# A nanobody against the bacterial PqqA binding protein

The target was the bacterial PqqA binding protein: MRAEETDVPRLPRGVKLKYDQVRERHVLLAPERAFDIDETAAAVLELVDGQRTCGQIVDALALRFDEKREVIADDVRDMIGDLIARRVIER

The starting binder was a 117-residue nanobody: QLQLVESGGGLVQAGGSLRLSCTASGSTFVMGWFRQGPGKEREFVAYIPKLLSITYYADSVKGRFTISRDNAKNTLYLQMNSLKSEDTAVYYCAAGTLFSKDNADVWGKGTRVTVSS

Backbone model:
């Protein structure tokens, strides 16, 4: 299930993105569990604020990285869609 | 469900080289390698995200191992050079959106690498 560029994803209540400086890992902290994530998932989730559309997240990442928008869009829409389906983040 | 199949394991003399492959049944975001040596816990080896094309390595393999991926073929590679007996392990392909140096969404069954002195 793929996210639409018009979707406005958000972190669920009580969910925070953190960087664990001791273990050098990005962590998505939820009330009852934690998810370790890699640097690219962290870069996407840093922009998930309940205000940016998925398209605006794609635009910001394409600007930040030297990469074609269509490649970024496909990857970001698939990633956000997967996290929504798994109820890690919300639409 | 995403499936991962490793190949390329075998017996090799110390100082030698070996190339592992892992074919995924579909597209995925992060792919990487872990290994478990005899009597040891599974440990991180290397990973490569689809987005940003940057690579990460465990200190024990830096300069000797090279991770790469071919996204058109959904295939992950590990080129292992200057092999040591300490590299003897079952090597597991791992992948997913939730991926770290400790864990991943999906795991292969592993391919055995034995480095003889």
């Amino acid at each position: 299930m793929r996210a639409e560029e018009t979707d406005v994803p958000r972190l669920p209540r009580g969910v925070k993105l953190k960087y664990d400086q001791v273990r050098e890992r990005h962590v998505l902290l939820a009330p009852e569990r934690a998810f370790d994530i890699d640097e690219t998932a962290a870069a996407v989730l840093e922009l998930v604020d309940g205000q940016r559309t998925c398209g605006q997240i794609v635009d910001a990442l394409a600007l930040r990285f030297d990469e074609k928008r269509e490649v970024i869009a496909d990857d970001v829409r698939d990633m956000i869609g997967d996290l929504i389906a798994r109820r890690v983040i919300e639409r | 469900q995403l499936q991962l199949v490793e190949s390329g394991g075998g017996l090799v003399q110390a100082g030698g080289s070996l190339r592992l492959s892992c074919t995924a049944s579909g597209s995925t975001f992060v792919m990487g390698w872990f290994r478990q040596g005899p009597g040891k816990e599974r440990e991180f080896v290397a990973y490569i995200p689809k987005l940003l094309s940057i690579t990460y390595y465990a200190d024990s393999v830096k300069g000797r191992f090279t991770i790469s991926r071919d996204n058109a073929k959904n295939t992950l590679y590990l080129q292992m050079n200057s092999l040591k007996s300490e590299d003897t392990a079952v090597y597991y392909c791992a992948a997913g959106t939730l991926f770290s140096k400790d864990n991943a969404d999906v795991w292969g069954k592993g391919t055995r690498v034995t480095v003889s002195s």

The site was largely helical and acidic. Target Asp36, Asp38 and Glu39 ran from a strand into a helix, and another helix carried Asp75, Asp78 and Asp82. Target Phe35, Phe65, Met79 and Leu83 offered nonpolar surface, while Arg25 and Arg86 supplied positive charge.

Numbering runs sequentially along each chain, without an antibody scheme. All structures and outcomes here were computed, not measured. Each variant was made from, and compared with, the best design so far, which I call the baseline.

## CDR3, CDR2 and the acidic face

Carrying F99W, the binder was predicted to be far weaker than the baseline. Binder Phe99 had made a backbone-to-backbone hydrogen bond with target Asp38, whereas the variant had no reliable bound pose. Tryptophan offers the same backbone, so its larger ring may have kept the loop from seating.

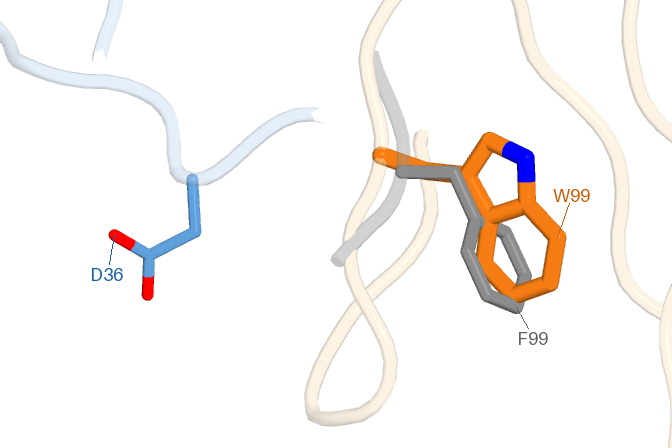
F99W near target Asp36, with the old side chain gray, the new one orange and the target blue. These views use one predicted model apiece and draw its polar contacts as dashes; only those that persist from model to model count as bonds in the text.

Against the target, P49N with S100T made for a far worse binder in the prediction. Binder Pro49 had rested on target Thr40, and binder Ser100 had hydrogen-bonded to target Asp36. The variant could not be placed with confidence. Either a polar residue replacing the ring or an extra methyl beside the hydroxyl could have been responsible.

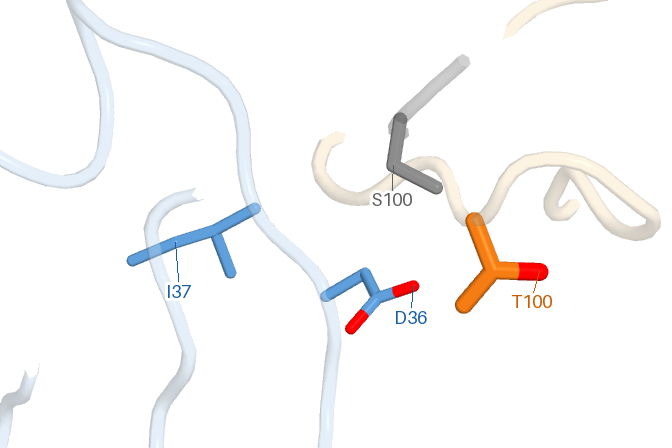
S100T laid onto the baseline pose, beside target Asp36 and Ile37.

The computed verdict on Y47K was that binding worsened. Like the tyrosine, the lysine lay against target Asp38, and it added salt bridges to that residue and Glu39. Binder Lys50 and Leu51 gained polar contacts with target Asp78 and Asp75, respectively, but binder Ser100 lost its hydrogen bond to target Asp36. Charged groups are costly to strip of water, so the new pairs may not have compensated for the ring.

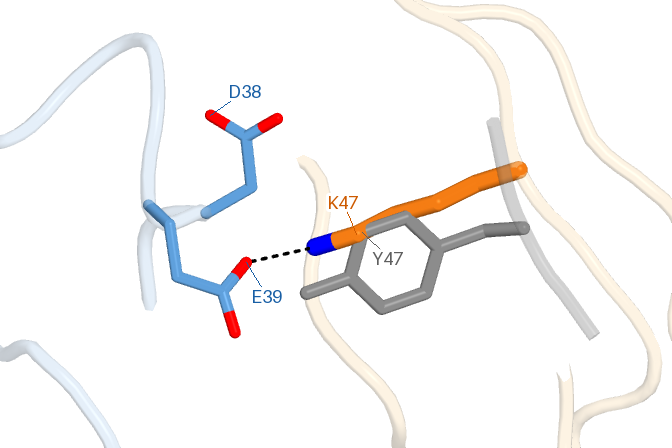
Y47K with target Asp38 and Glu39.

With K50G and L51S, the binder was expected to be much weaker. Binder Lys50 had formed a salt bridge with target Asp75, and binder Leu51 had touched target Thr40. No convincing complex remained once charge and nonpolar bulk were removed together, though their separate costs were unknown.

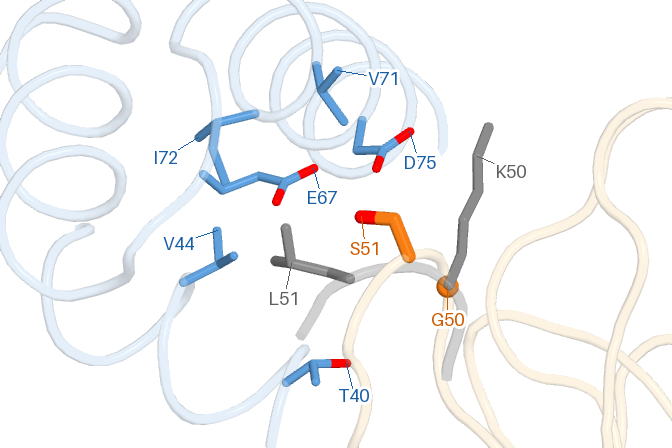
K50G and L51S laid onto the baseline pose, near target Thr40, Ile72 and Asp75.

S100D with D105Y gave a far worse predicted binder, with no dependable pose. The first change put a carboxylate where serine had bonded to target Asp36, inviting repulsion. The second removed an acid from near target Asp82, but also gave up a salt bridge to target Arg86.

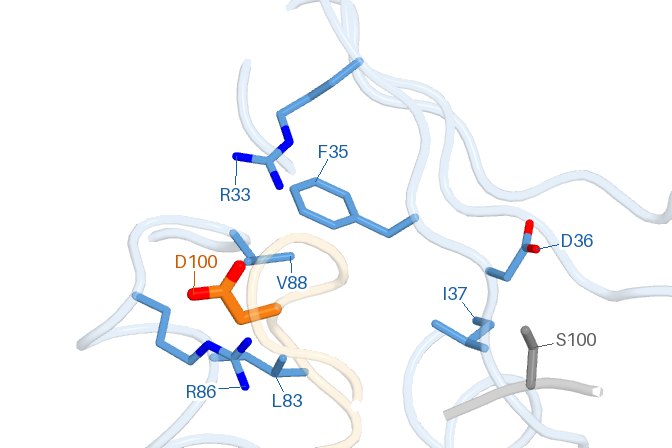
S100D laid onto the baseline pose, with target residues including Phe35, Asp36 and Ile37.

For F99W with S100T, modelled binding worsened sharply. The original residues had hydrogen-bonded to target Asp38 and Asp36, and the variant's placement was uncertain. F99W had done as much alone, so this said little about threonine.

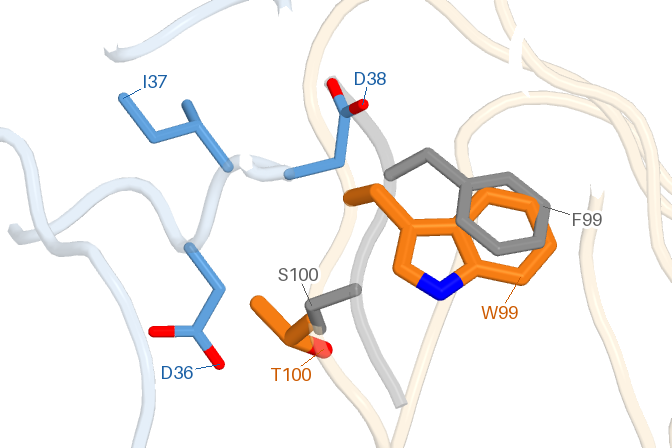
F99W and S100T laid onto the baseline pose, beside target Asp36, Ile37 and Asp38.

Carrying L51F and K101P, the binder was predicted to be far weaker. Binder Leu51 had contacted target Thr40, and binder Lys101 had lain against target Arg25. The larger ring might have crowded the helices, or proline might have distorted CDR3, but there was no trustworthy pose from which to tell.

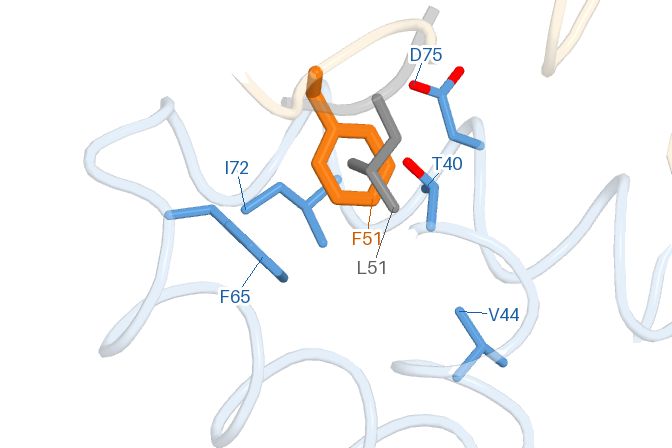
L51F among target Thr40, Val44, Phe65, Ile72 and Asp75.

Against the target, L98S with D102Q made for a much poorer modelled binder, without a well-defined complex. Binder Leu98 had nestled among target Phe35, Leu83 and Arg86, a patch that a small polar serine would cover poorly. Neutral glutamine, meanwhile, could not keep binder Asp102's salt bridge to target Arg25.

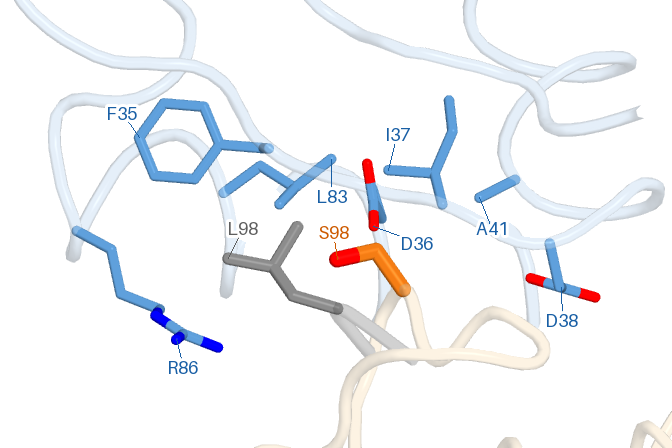
L98S laid onto the baseline pose, near target Phe35, Leu83 and Arg86.

The prediction for F99M with D105I was that binding worsened greatly. The old residues had supplied the backbone bond to target Asp38 and the salt bridge to target Arg86, and the variant found no secure position. Isoleucine could not replace that charge pair, although losing the aromatic ring may also have mattered.

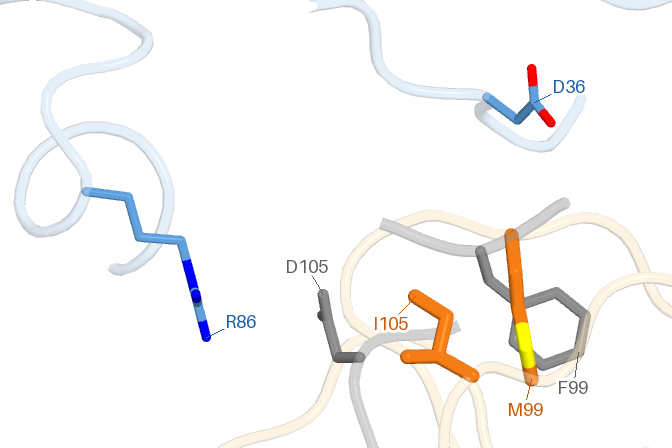
F99M and D105I with target Asp36 and Arg86.

With Y47H and S100R, the binder was expected to be far weaker. Binder Tyr47 had met target Asp38, and binder Ser100 target Asp36, but the new residues could not be reliably located. Arginine complements an acid in charge, yet it may have been too long for the space serine occupied.

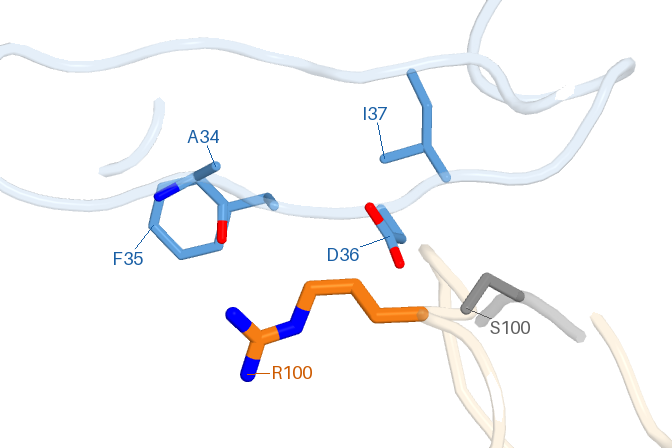
S100R laid onto the baseline pose, beside target Ala34, Phe35, Asp36 and Ile37.

## CDR1, CDR2 and the target helices

T28P made for a better predicted binder and became the baseline. Neither threonine nor proline touched the target consistently. Elsewhere, binder Phe29 reached target Ala41, binder Lys50 gained a salt bridge to target Asp78, and binder Leu51 met target Val76, while binder Leu52 left target Thr40. Proline restricts the backbone, so I suspect it shaped CDR1 in a way that adjusted the whole fit.

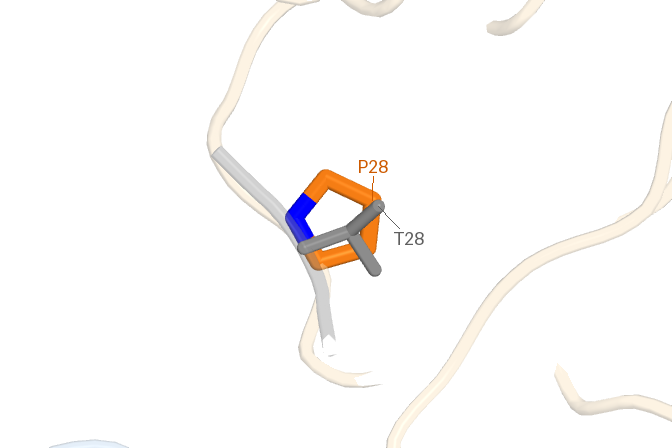
T28P, with no target residue close enough to be drawn.

The computed verdict on V30I was that binding worsened greatly. Both side chains rested on target Asp38, but the variant lost hydrogen bonds from binder Tyr47 to target Glu39 and from binder Ser100 to target Asp36. Binder Leu51 also parted from target Val76. In this background, one extra carbon seemed enough to disturb contacts across the interface.

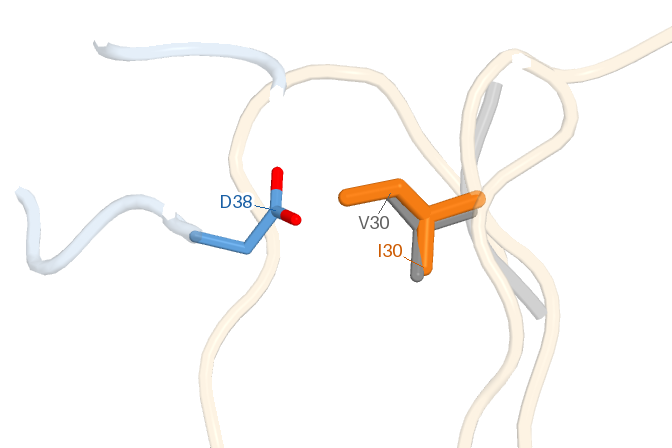
V30I beside target Asp38.

Carrying P49V and S53D, the binder was predicted to be stronger, and both changes were kept. Valine preserved proline's contact with target Thr40, while neither residue at binder position 53 had a lasting partner on the target. Binder Leu51 gained contact with target Asp75, binder Leu52 reached target Ile72, and binder Tyr56 hydrogen-bonded to target Thr40.

Binder Val30 drew away from target Asp38, binder Tyr47 lost its bond to target Glu39, and binder Asp105 escaped the like charge of target Asp82. Replacing proline may have let CDR2 settle against the helices, but neither change was tested alone.

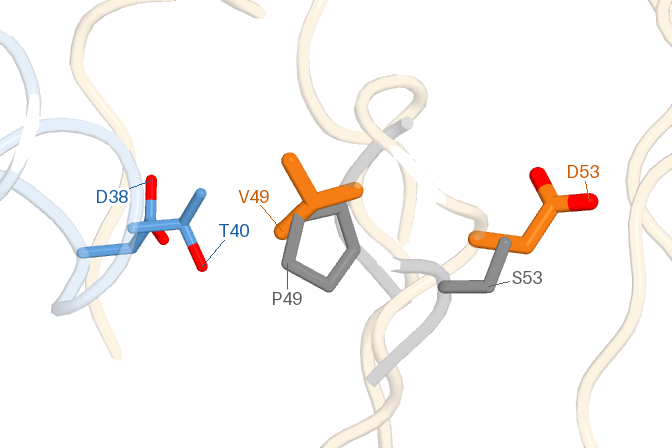
P49V and S53D with target Asp38 and Thr40.

## CDR3 around target Leu83 and Arg25

Against the target, L98Y made for a far worse modelled binder. Leucine had fitted against target Phe35, Leu83 and Arg86, whereas tyrosine yielded no credible pose. A longer, rigid side chain ending in a hydroxyl may have suited this mostly nonpolar patch poorly.

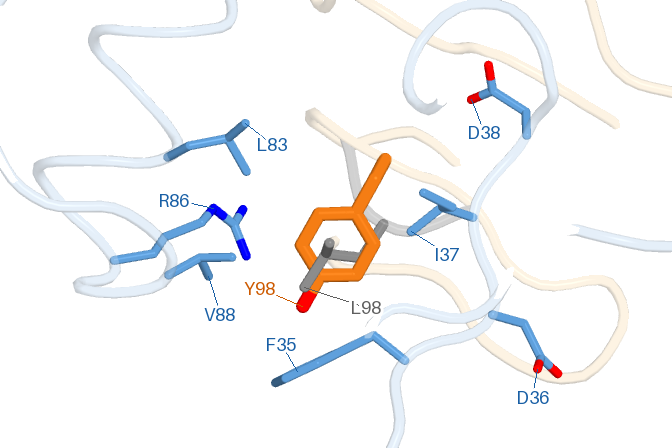
L98Y among target residues including Phe35, Ile37, Leu83 and Arg86.

For Y47R with T97W, predicted binding fell steeply. Arginine replaced tyrosine's packing with a salt bridge to target Asp38. Tryptophan gave up threonine's hydrogen bond to target Asp82 and spread over target Leu28, Ile37, Leu83, Arg86 and Val88. Binder Leu98 lost target Leu83 and Arg86, and binder Leu51 lost target Val76. The large ring appeared to take its neighbour's place, though the arginine could also have been costly.

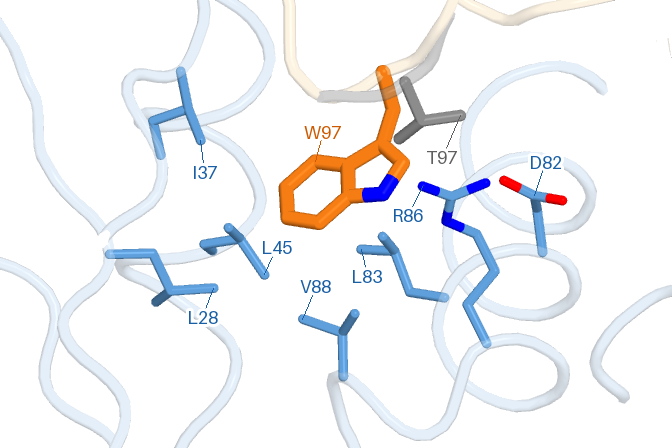
T97W with target residues including Leu28, Ile37, Asp82, Leu83 and Arg86.

With V30I and D102W, the binder was expected to be stronger, and this became the baseline. Binder Asp102 had formed salt bridges with target Arg23 and Arg25 but sat near the like charge of target Asp36. Tryptophan instead lay against both Arg25 and Asp36, plausibly relieving repulsion while offering the arginine an aromatic face.

Binder Ile30 restored contact with target Asp38, which valine had only grazed, and binder Tyr47 gained a hydrogen bond to the same acid. Binder Tyr56 switched its bond from target Thr40 to Glu39, binder Leu98 traded target Arg86 for Ile37, and binder Phe99 lost a backbone bond to target Asp36. Since V30I had fared badly before, either its surroundings now suited it or the tryptophan outweighed its cost.

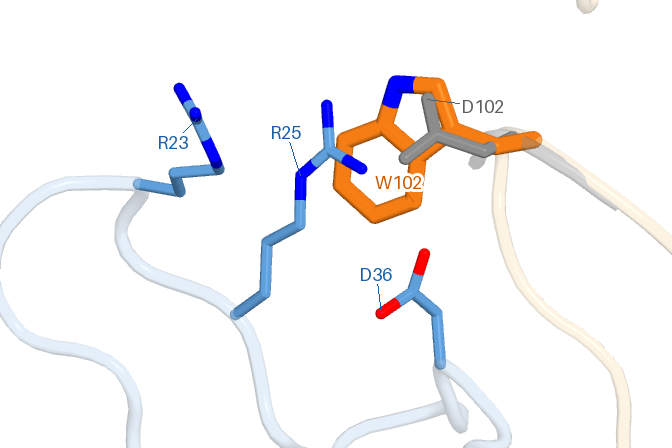
D102W with target Arg23, Arg25 and Asp36.

## CDR2, its flank and the nonpolar patches

L52P gave a far worse predicted binder. Leucine had covered target Phe65, Glu67 and Ile72, and the proline variant had no reliable placement. Proline has less reach and no backbone amide hydrogen, so both packing and loop shape could have suffered.

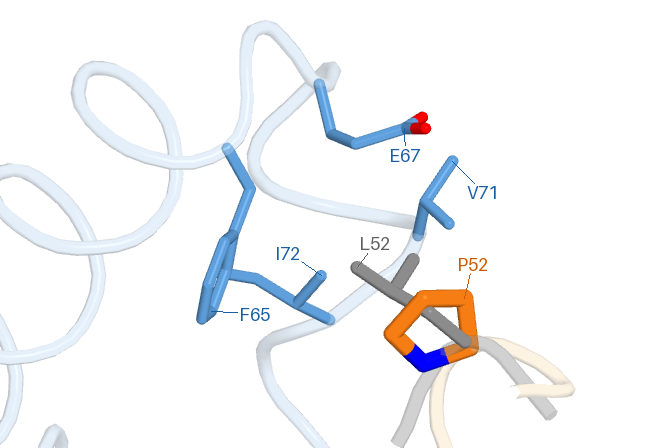
L52P laid onto the baseline pose, near target Phe65, Glu67, Val71 and Ile72.

The computed verdict on Y47H alone was that binding worsened. Histidine kept tyrosine's hydrogen bond to target Asp38 but no longer packed against it. Binder Tyr56 moved its bond back from target Glu39 to Thr40, and binder Leu98 lost target Ile37. This suggested that the larger ring mattered beyond its ability to hydrogen-bond.

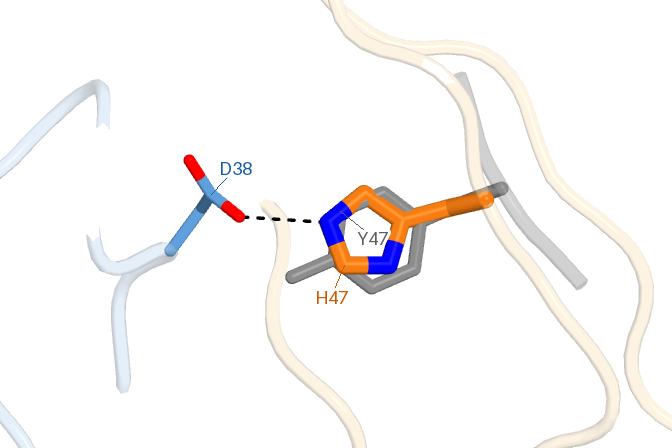
Y47H beside target Asp38.

Carrying K50R and L98F, the binder was predicted to be weaker. Arginine kept lysine's salt bridges to target Asp75 and Asp78, while phenylalanine kept leucine's partners and added target Leu28, Arg86 and Val88. Binder Phe99 and Ser100 gained hydrogen bonds to target Asp36, but binder Trp102 lifted off that residue and Ser100 left target Ile37. The contacts did not clearly explain the result.

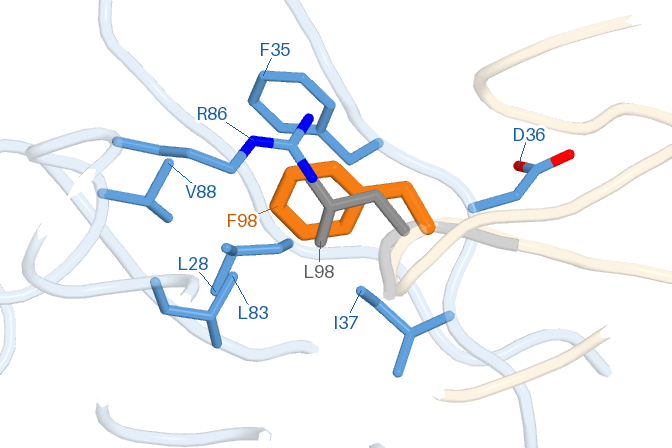
L98F among target residues including Leu28, Phe35, Ile37, Leu83 and Val88.

## The whole interface

The best design carried T28P, V30I, P49V, S53D and D102W. Its interface was modelled with confidence, and it was predicted to bind far better than the starting nanobody.

Its sequence was: QLQLVESGGGLVQAGGSLRLSCTASGSPFIMGWFRQGPGKEREFVAYIVKLLDITYYADSVKGRFTISRDNAKNTLYLQMNSLKSEDTAVYYCAAGTLFSKWNADVWGKGTRVTVSS

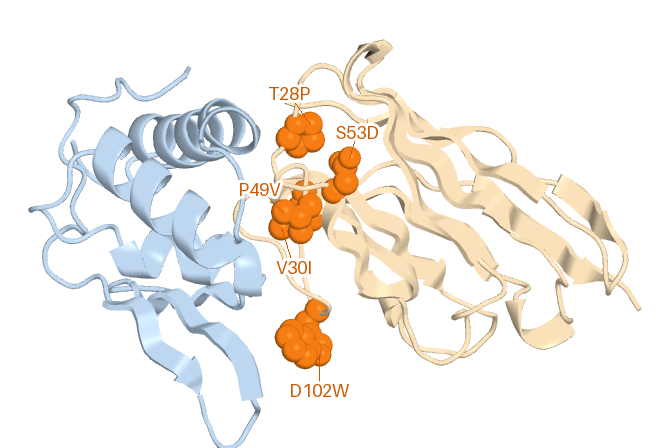
The final complex, with the target pale blue, the binder pale orange and the side chains that differ from the start as orange spheres.

Along the target helices, the predictions favored nonpolar packing from binder Phe29, Val49, Leu51 and Leu52, with binder Lys50 pairing with target Asp75 and Asp78. Binder Pro28 helped without a direct contact. Facing target Asp38 and Glu39, the favored arrangement used binder Tyr47 and Tyr56, which could both pack and hydrogen-bond. Isoleucine at binder position 30 was favored only in company with other changes.

In CDR3, the predictions favored small hydroxyl side chains at 97 and 100, leucine at 98 against target Phe35 and Leu83, and phenylalanine at 99 with its backbone bonded to target Asp38. They also favored designs with an aromatic residue at binder position 102 beside target Arg25, and an acid at 105 opposite target Arg86, although those positions changed only in pairs.

The predictions argued against bulkier residues at binder positions 97 to 100, proline at 52, and exchanging Tyr47 for a positive charge simply because the target was acidic. Extra contacts at one position repeatedly came with losses elsewhere, so the fit of the loops together seemed to matter most.